Q: The target is a DUF4783 domain-containing protein from Catalimonadaceae: MIYLCRKVLLGLIISSLLGGIQPLQAQADVINNVRDALKSGSSRELSKYLNNTVEISINGEEASYSRNQAEFVLKDFFSKYPPQDFRYVHQGSSKEGLKYTVGTFVHDRGEFRVFMLIKQFGGSYLVDKINFTRE

The starting minibinder is: SLLQLFERMVQVIKENNLSPESAEMAFEQFLFKVRIAMRKKFEESGKETEAEYKKRLRKELREFRIKFAKEYKEIYGEEYEVQ

The two are predicted to dock like this:
């Protein structure tokens, strides 16, 4: 009897622990993680949230990059403009499941206004477009 | 012209019955294009200081925000927050 009760109790504990498994990353988590990557100047961390093909525009010079190429482009950008801070100033979403953000990227000689377009691809939210424009 | 681009954006919003949130996203992308175009002209002319350019840019952005607020209210019957 105690043996059977312990097995049932252990099964309930395991089920309780498994029930605590966090869901797949939500839109808010991606937005927060992207902010932190921009704030730290980590192209590697930022690249985790990029679509397979992402559009990057820097002061109007726009091109499409693979995620790996984009990591390289962003590494160069952060090298030229090491971030002191990044904060969102505006964001919104559409009924079509699109999310956009507007933020301020602060570096030692000025600021960039940053626009991002975030789309849902399967069960994940990914950055589809980033625009950096000098303030 | 930037005004023509603005008017075309408004036409797309109306013709496709875009949601308020999608219209705001389109407008933010339009303002990005304004920044690029005005920076390019500032750099080509060489006749303004950075401070003079930024003052002129802020004025242009504000004027487009006011124009968009009028269109937004006409289309959705709601107030757009001018920034």

All structures and binding effects discussed here are computed predictions, and none is an experimental finding.

With Q29E and I36A in the binder, is binding tightened or loosened?

A: Loosened, according to the predictions. Helix 2 gains a negative charge and loses some hydrophobic bulk. Neither version can be placed reliably on the target, so no contacts explain the loss.

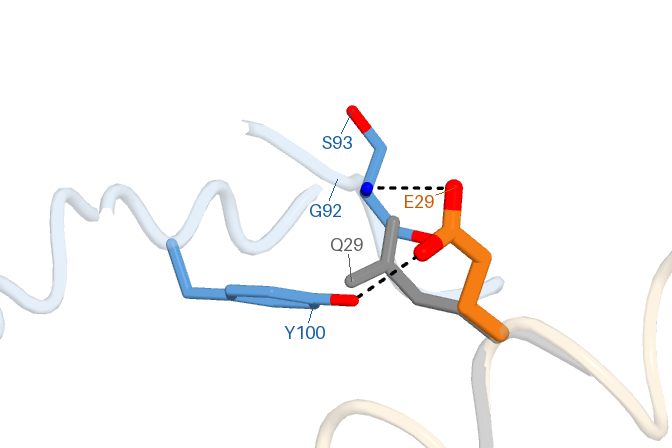
Binder change Q29E with target G92, S93 and Y100, showing the old side chain in gray, the new one in orange and target residues in blue. Throughout, dashed lines are the polar contacts of just the one model drawn; the text counts only contacts that most of the models share.

Q: Do R35Y and R39E make the starting binder stick better?

A: No, predicted binding gets worse. Two positive side chains on helix 2 give way to an aromatic ring and an acid. Losing that charge may matter, but there is no dependable bound structure to check.

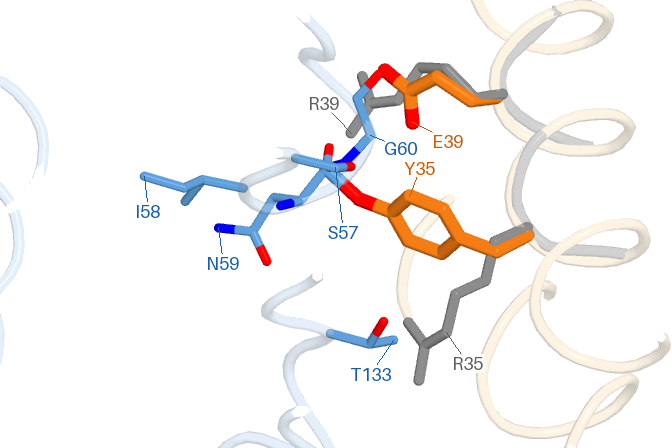
Binder changes R35Y and R39E, with target S57, I58, N59, G60 and T133.

Q: Would S22L be a step backward?

A: Yes, modelled binding worsens, so the starting design stays. A small polar residue on helix 2 becomes hydrophobic, though what it faces is uncertain.

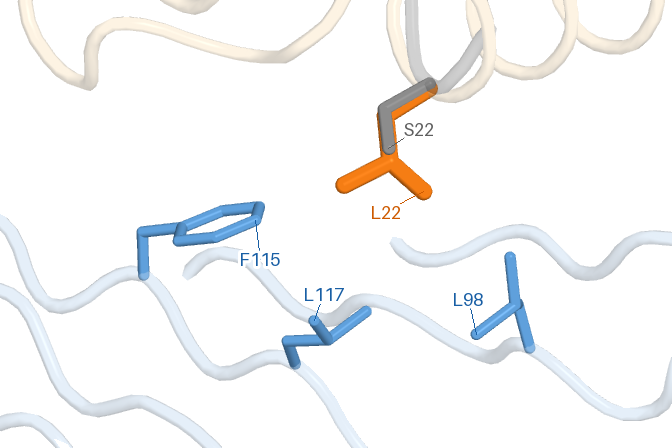
Binder change S22L, with target L98, F115 and L117.

Q: Does E79D weaken the interaction?

A: No, the predicted interaction is essentially unaffected, and the change is not carried forward. This loop residue shortens but stays acidic, which may be why little happens.

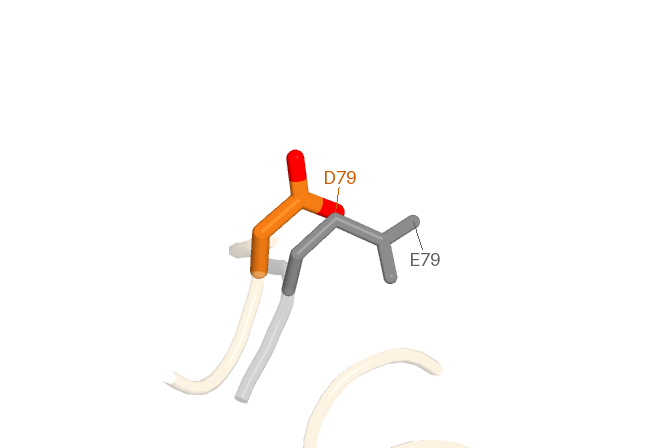
Binder change E79D, with no target residue near enough to draw.

Q: Would you keep or drop a variant with R35W and Q83S?

A: Drop it; computed binding suffers. Helix 2 trades a charge for a bulky ring, and the binder's last residue shrinks. With the binding arrangement unresolved, the cause is unclear.

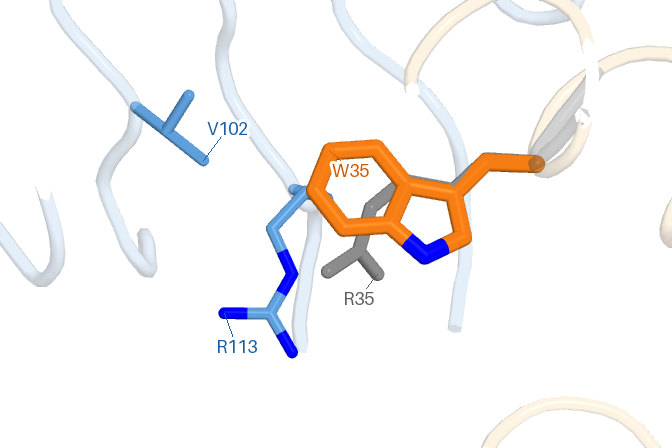
Binder change R35W, with target V102 and R113.

Q: Do E21Y, F32M and R39F tighten or loosen binding?

A: They loosen it, by the look of the prediction. Two charged residues on helix 2 become aromatic, while a phenylalanine becomes a flexible methionine. No trustworthy contacts show which is responsible.

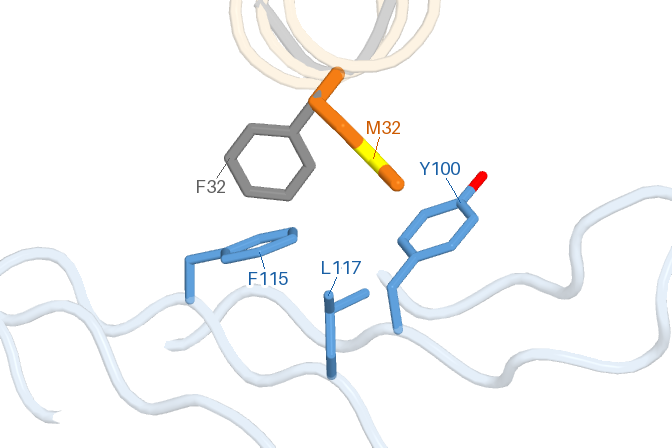
Binder change F32M, with target Y100, F115 and L117.

Q: Does the binder hold on better with M25W, Q29F and R35E?

A: No, it is predicted to bind worse. Adding two large rings and reversing a charge on helix 2 still leaves its placement on the target unsettled.

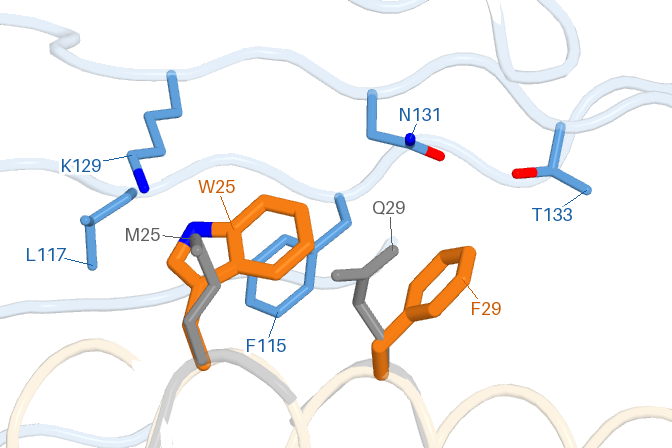
Binder changes M25W and Q29F, with target F115, L117, K129, N131 and T133.

Q: Would K55A set the binder back?

A: Yes, predicted binding worsens, and the start remains the best design so far. Helix 3 loses a positive charge, but no reliable contact accounts for the result.

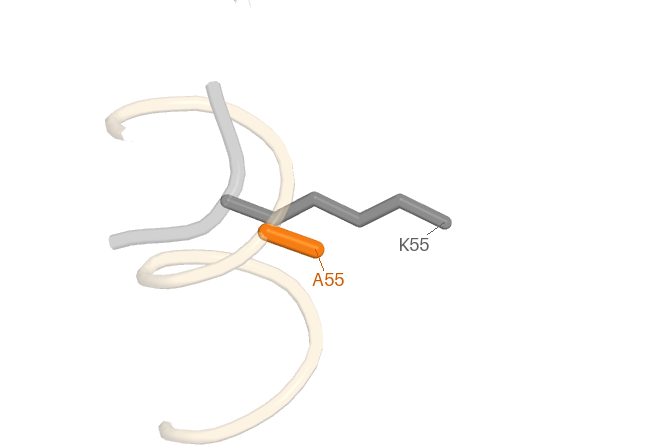
Binder change K55A, with no target residue close enough to show.

Q: Do S22L, E28A and F32M together weaken the interaction?

A: No, the predicted interaction tightens, making this the best design so far. The binder now has a credible placement, with helix 2 against the target's strands. Binder L22 rests on target S94, binder A28 meets target F115, and binder M32 lies among target R113, F115, N131 and T133.

A small nonpolar alanine plausibly suits the F115 ring better than an acid does, and methionine can bend to fit its neighbours. Yet S22L fares worse alone, F32M also appears in a losing combination, and E28A is not isolated, so the credit belongs to the set.

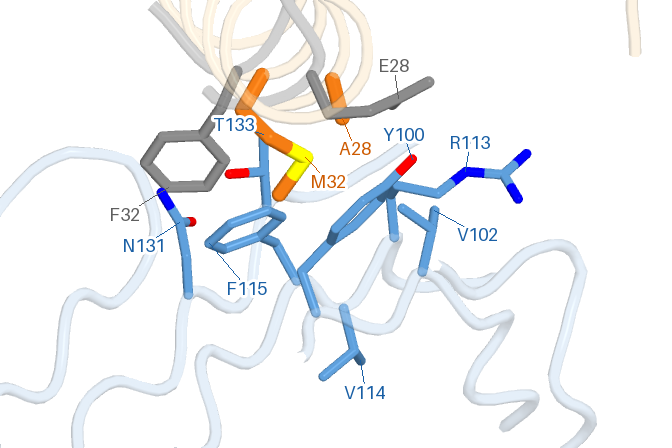
Binder changes F32M and E28A, with target residues including R113, F115, N131 and T133.

Q: Building on those three, would you keep or drop R35K, E50Y and Q83R?

A: Drop them; predicted binding suffers badly. Beforehand, binder R35 forms a salt bridge with target E135 and leans on target R113 despite their like charges. Binder E50 only grazes target E135, and binder Q83 touches target H90. Afterwards the binder has no clear placement. Lysine keeps the charge but may lack the reach of arginine, although either other change could be to blame.

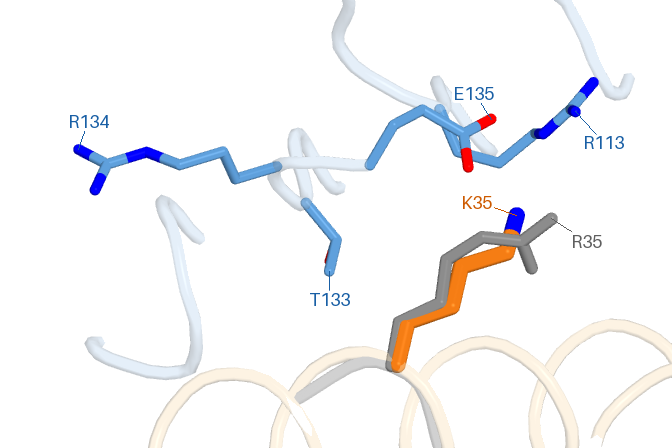
Binder change R35K overlaid on the earlier pose, with target R113, T133, R134 and E135.

Q: With S19L, M32Y and R39L, is binding tighter or looser?

A: Far looser in the model, so the round is discarded. Binder S19, in a loop, only brushes target E96. Binder M32 is well surrounded, and binder R39 lies along target R134 and hydrogen-bonds to the backbone of target E135. The variant's contacts cannot be assigned, but a leucine side chain cannot make that bond, and a rigid tyrosine may fit poorly where methionine sits.

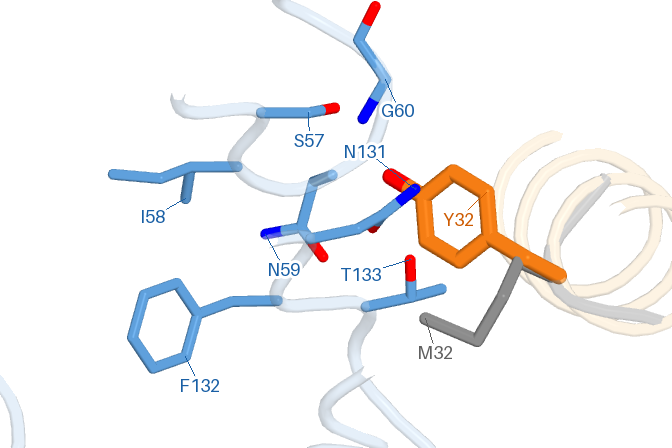
Binder change M32Y overlaid on the earlier pose, with target residues including N59, G60, N131 and T133.

Q: Does I36V make the binder stick better?

A: Yes, predicted binding improves greatly, and this becomes the best design so far. On helix 2, isoleucine contacts target G60 and T133. Valine keeps both and adds target N59. It is still branched and hydrophobic but one carbon smaller, which may let the helix settle closer to the target's N59 and G60 loop. Here a single change earns the credit.

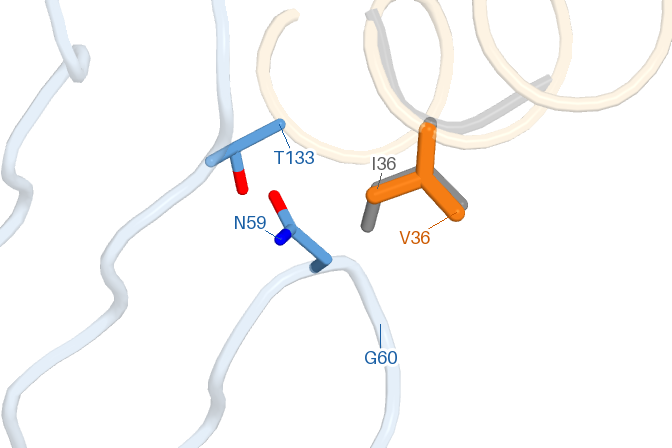
Binder change I36V, with target N59, G60 and T133.

Q: Would adding V12T and N16K be a step backward?

A: No, a predicted step forward, and both are carried on. These helix 1 positions make no lasting contact with the target before or after, so contacts do not explain the gain. The added polarity or charge may act indirectly.

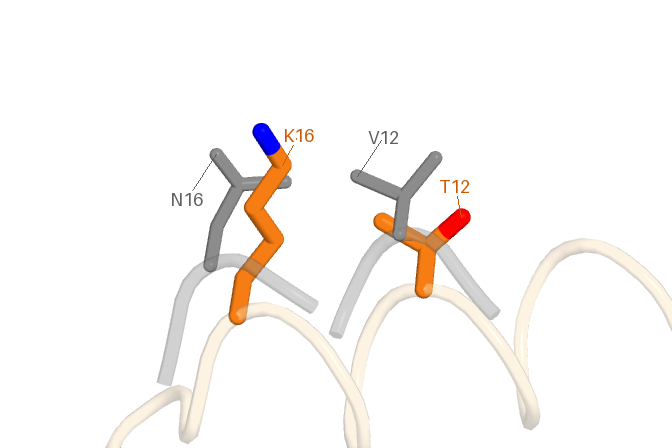
Binder changes V12T and N16K, with no target residue near enough to draw.

Q: Do E24Y, M32L and R39E weaken the interaction?

A: Yes, the modelled interaction weakens sharply, so they are not kept. Binder E24 only skims target H90 and Y100, whereas binder M32 nestles against target R113, V114, F115 and N131. The variant has no dependable position on the target. Branched leucine may fit that patch less well, and glutamate cannot donate the hydrogen bond that binder R39 gives to the target backbone.

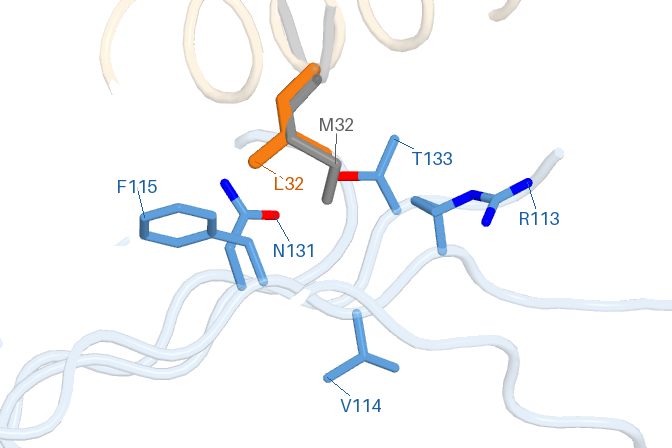
Binder change M32L overlaid on the earlier pose, with target R113, V114, F115, N131 and T133.

Q: Would you keep K41E or drop it?

A: Either way; predicted binding hardly shifts, and the best design so far retains K41. Although this position is on helix 2, neither side chain steadily touches the target, which probably explains why the charge reversal is tolerated.

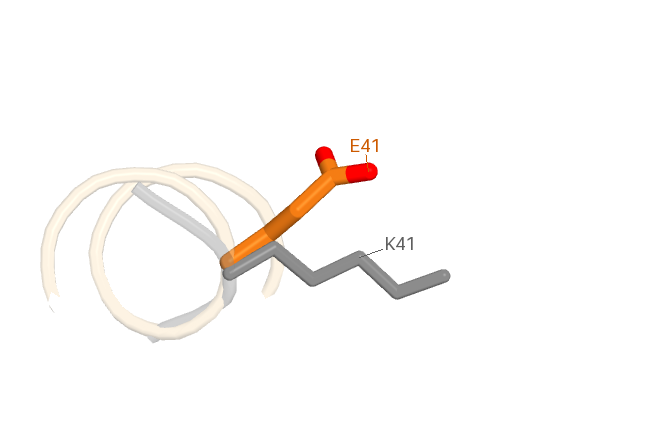
Binder change K41E, with no target residue close enough to show.

Q: With M25L, M32E and R39Q, is binding tightened or loosened?

A: Greatly loosened, the predictions say. Binder M25 contacts target Y100 and F115, while L25 keeps Y100 but trades F115 for target L98. Binder E32 gains a salt bridge with target R113 and still meets F115, but lacks methionine's contacts with V114 and N131. Binder Q39 sits against target N59 and G60 instead of R134 and E135.

Elsewhere, binder A28 moves from target F115 to Y100, binder Q29 loses its hydrogen bond to target K129, and binder R35 loses its salt bridge with target E135. The helix seems to shift, at a cost that the new salt bridge does not repay.

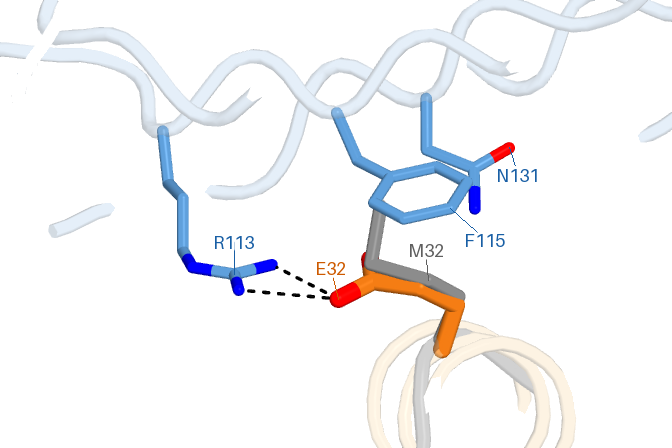
Binder change M32E, with target R113, F115 and N131.

Q: Which design is best overall?

A: The one carrying V12T, N16K, S22L, E28A, F32M and I36V. It is predicted to bind far better than the start, with a confidently modelled interface. Its sequence is: SLLQLFERMVQTIKEKNLSPELAEMAFAQFLMKVRVAMRKKFEESGKETEAEYKKRLRKELREFRIKFAKEYKEIYGEEYEVQ

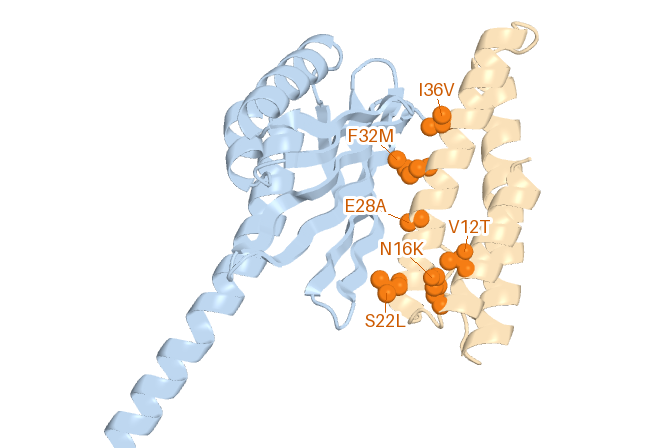
The whole final complex, with the target pale blue, the binder pale orange and side chains that differ from the start as orange spheres.

Q: What does this target want from a binder?

A: The predictions favor a helix with compact or flexible nonpolar side chains against the target's strands. Binder M25, A28, Q29 and M32 gather around target F115, with Q29 also hydrogen-bonding to target K129. Valine at binder position 36, beside target N59, G60 and T133, is the best-supported single choice.

At one end, binder E21 and L22 rest on target S94. At the other, long charged side chains are favored: binder R35 pairs with target E135, binder R39 bonds to that residue's backbone, and binder E43 pairs with target R134.

The predictions argue against replacing either binder arginine, or putting tyrosine, leucine or glutamate in place of M32. Those changes always come with others, so their separate costs remain uncertain.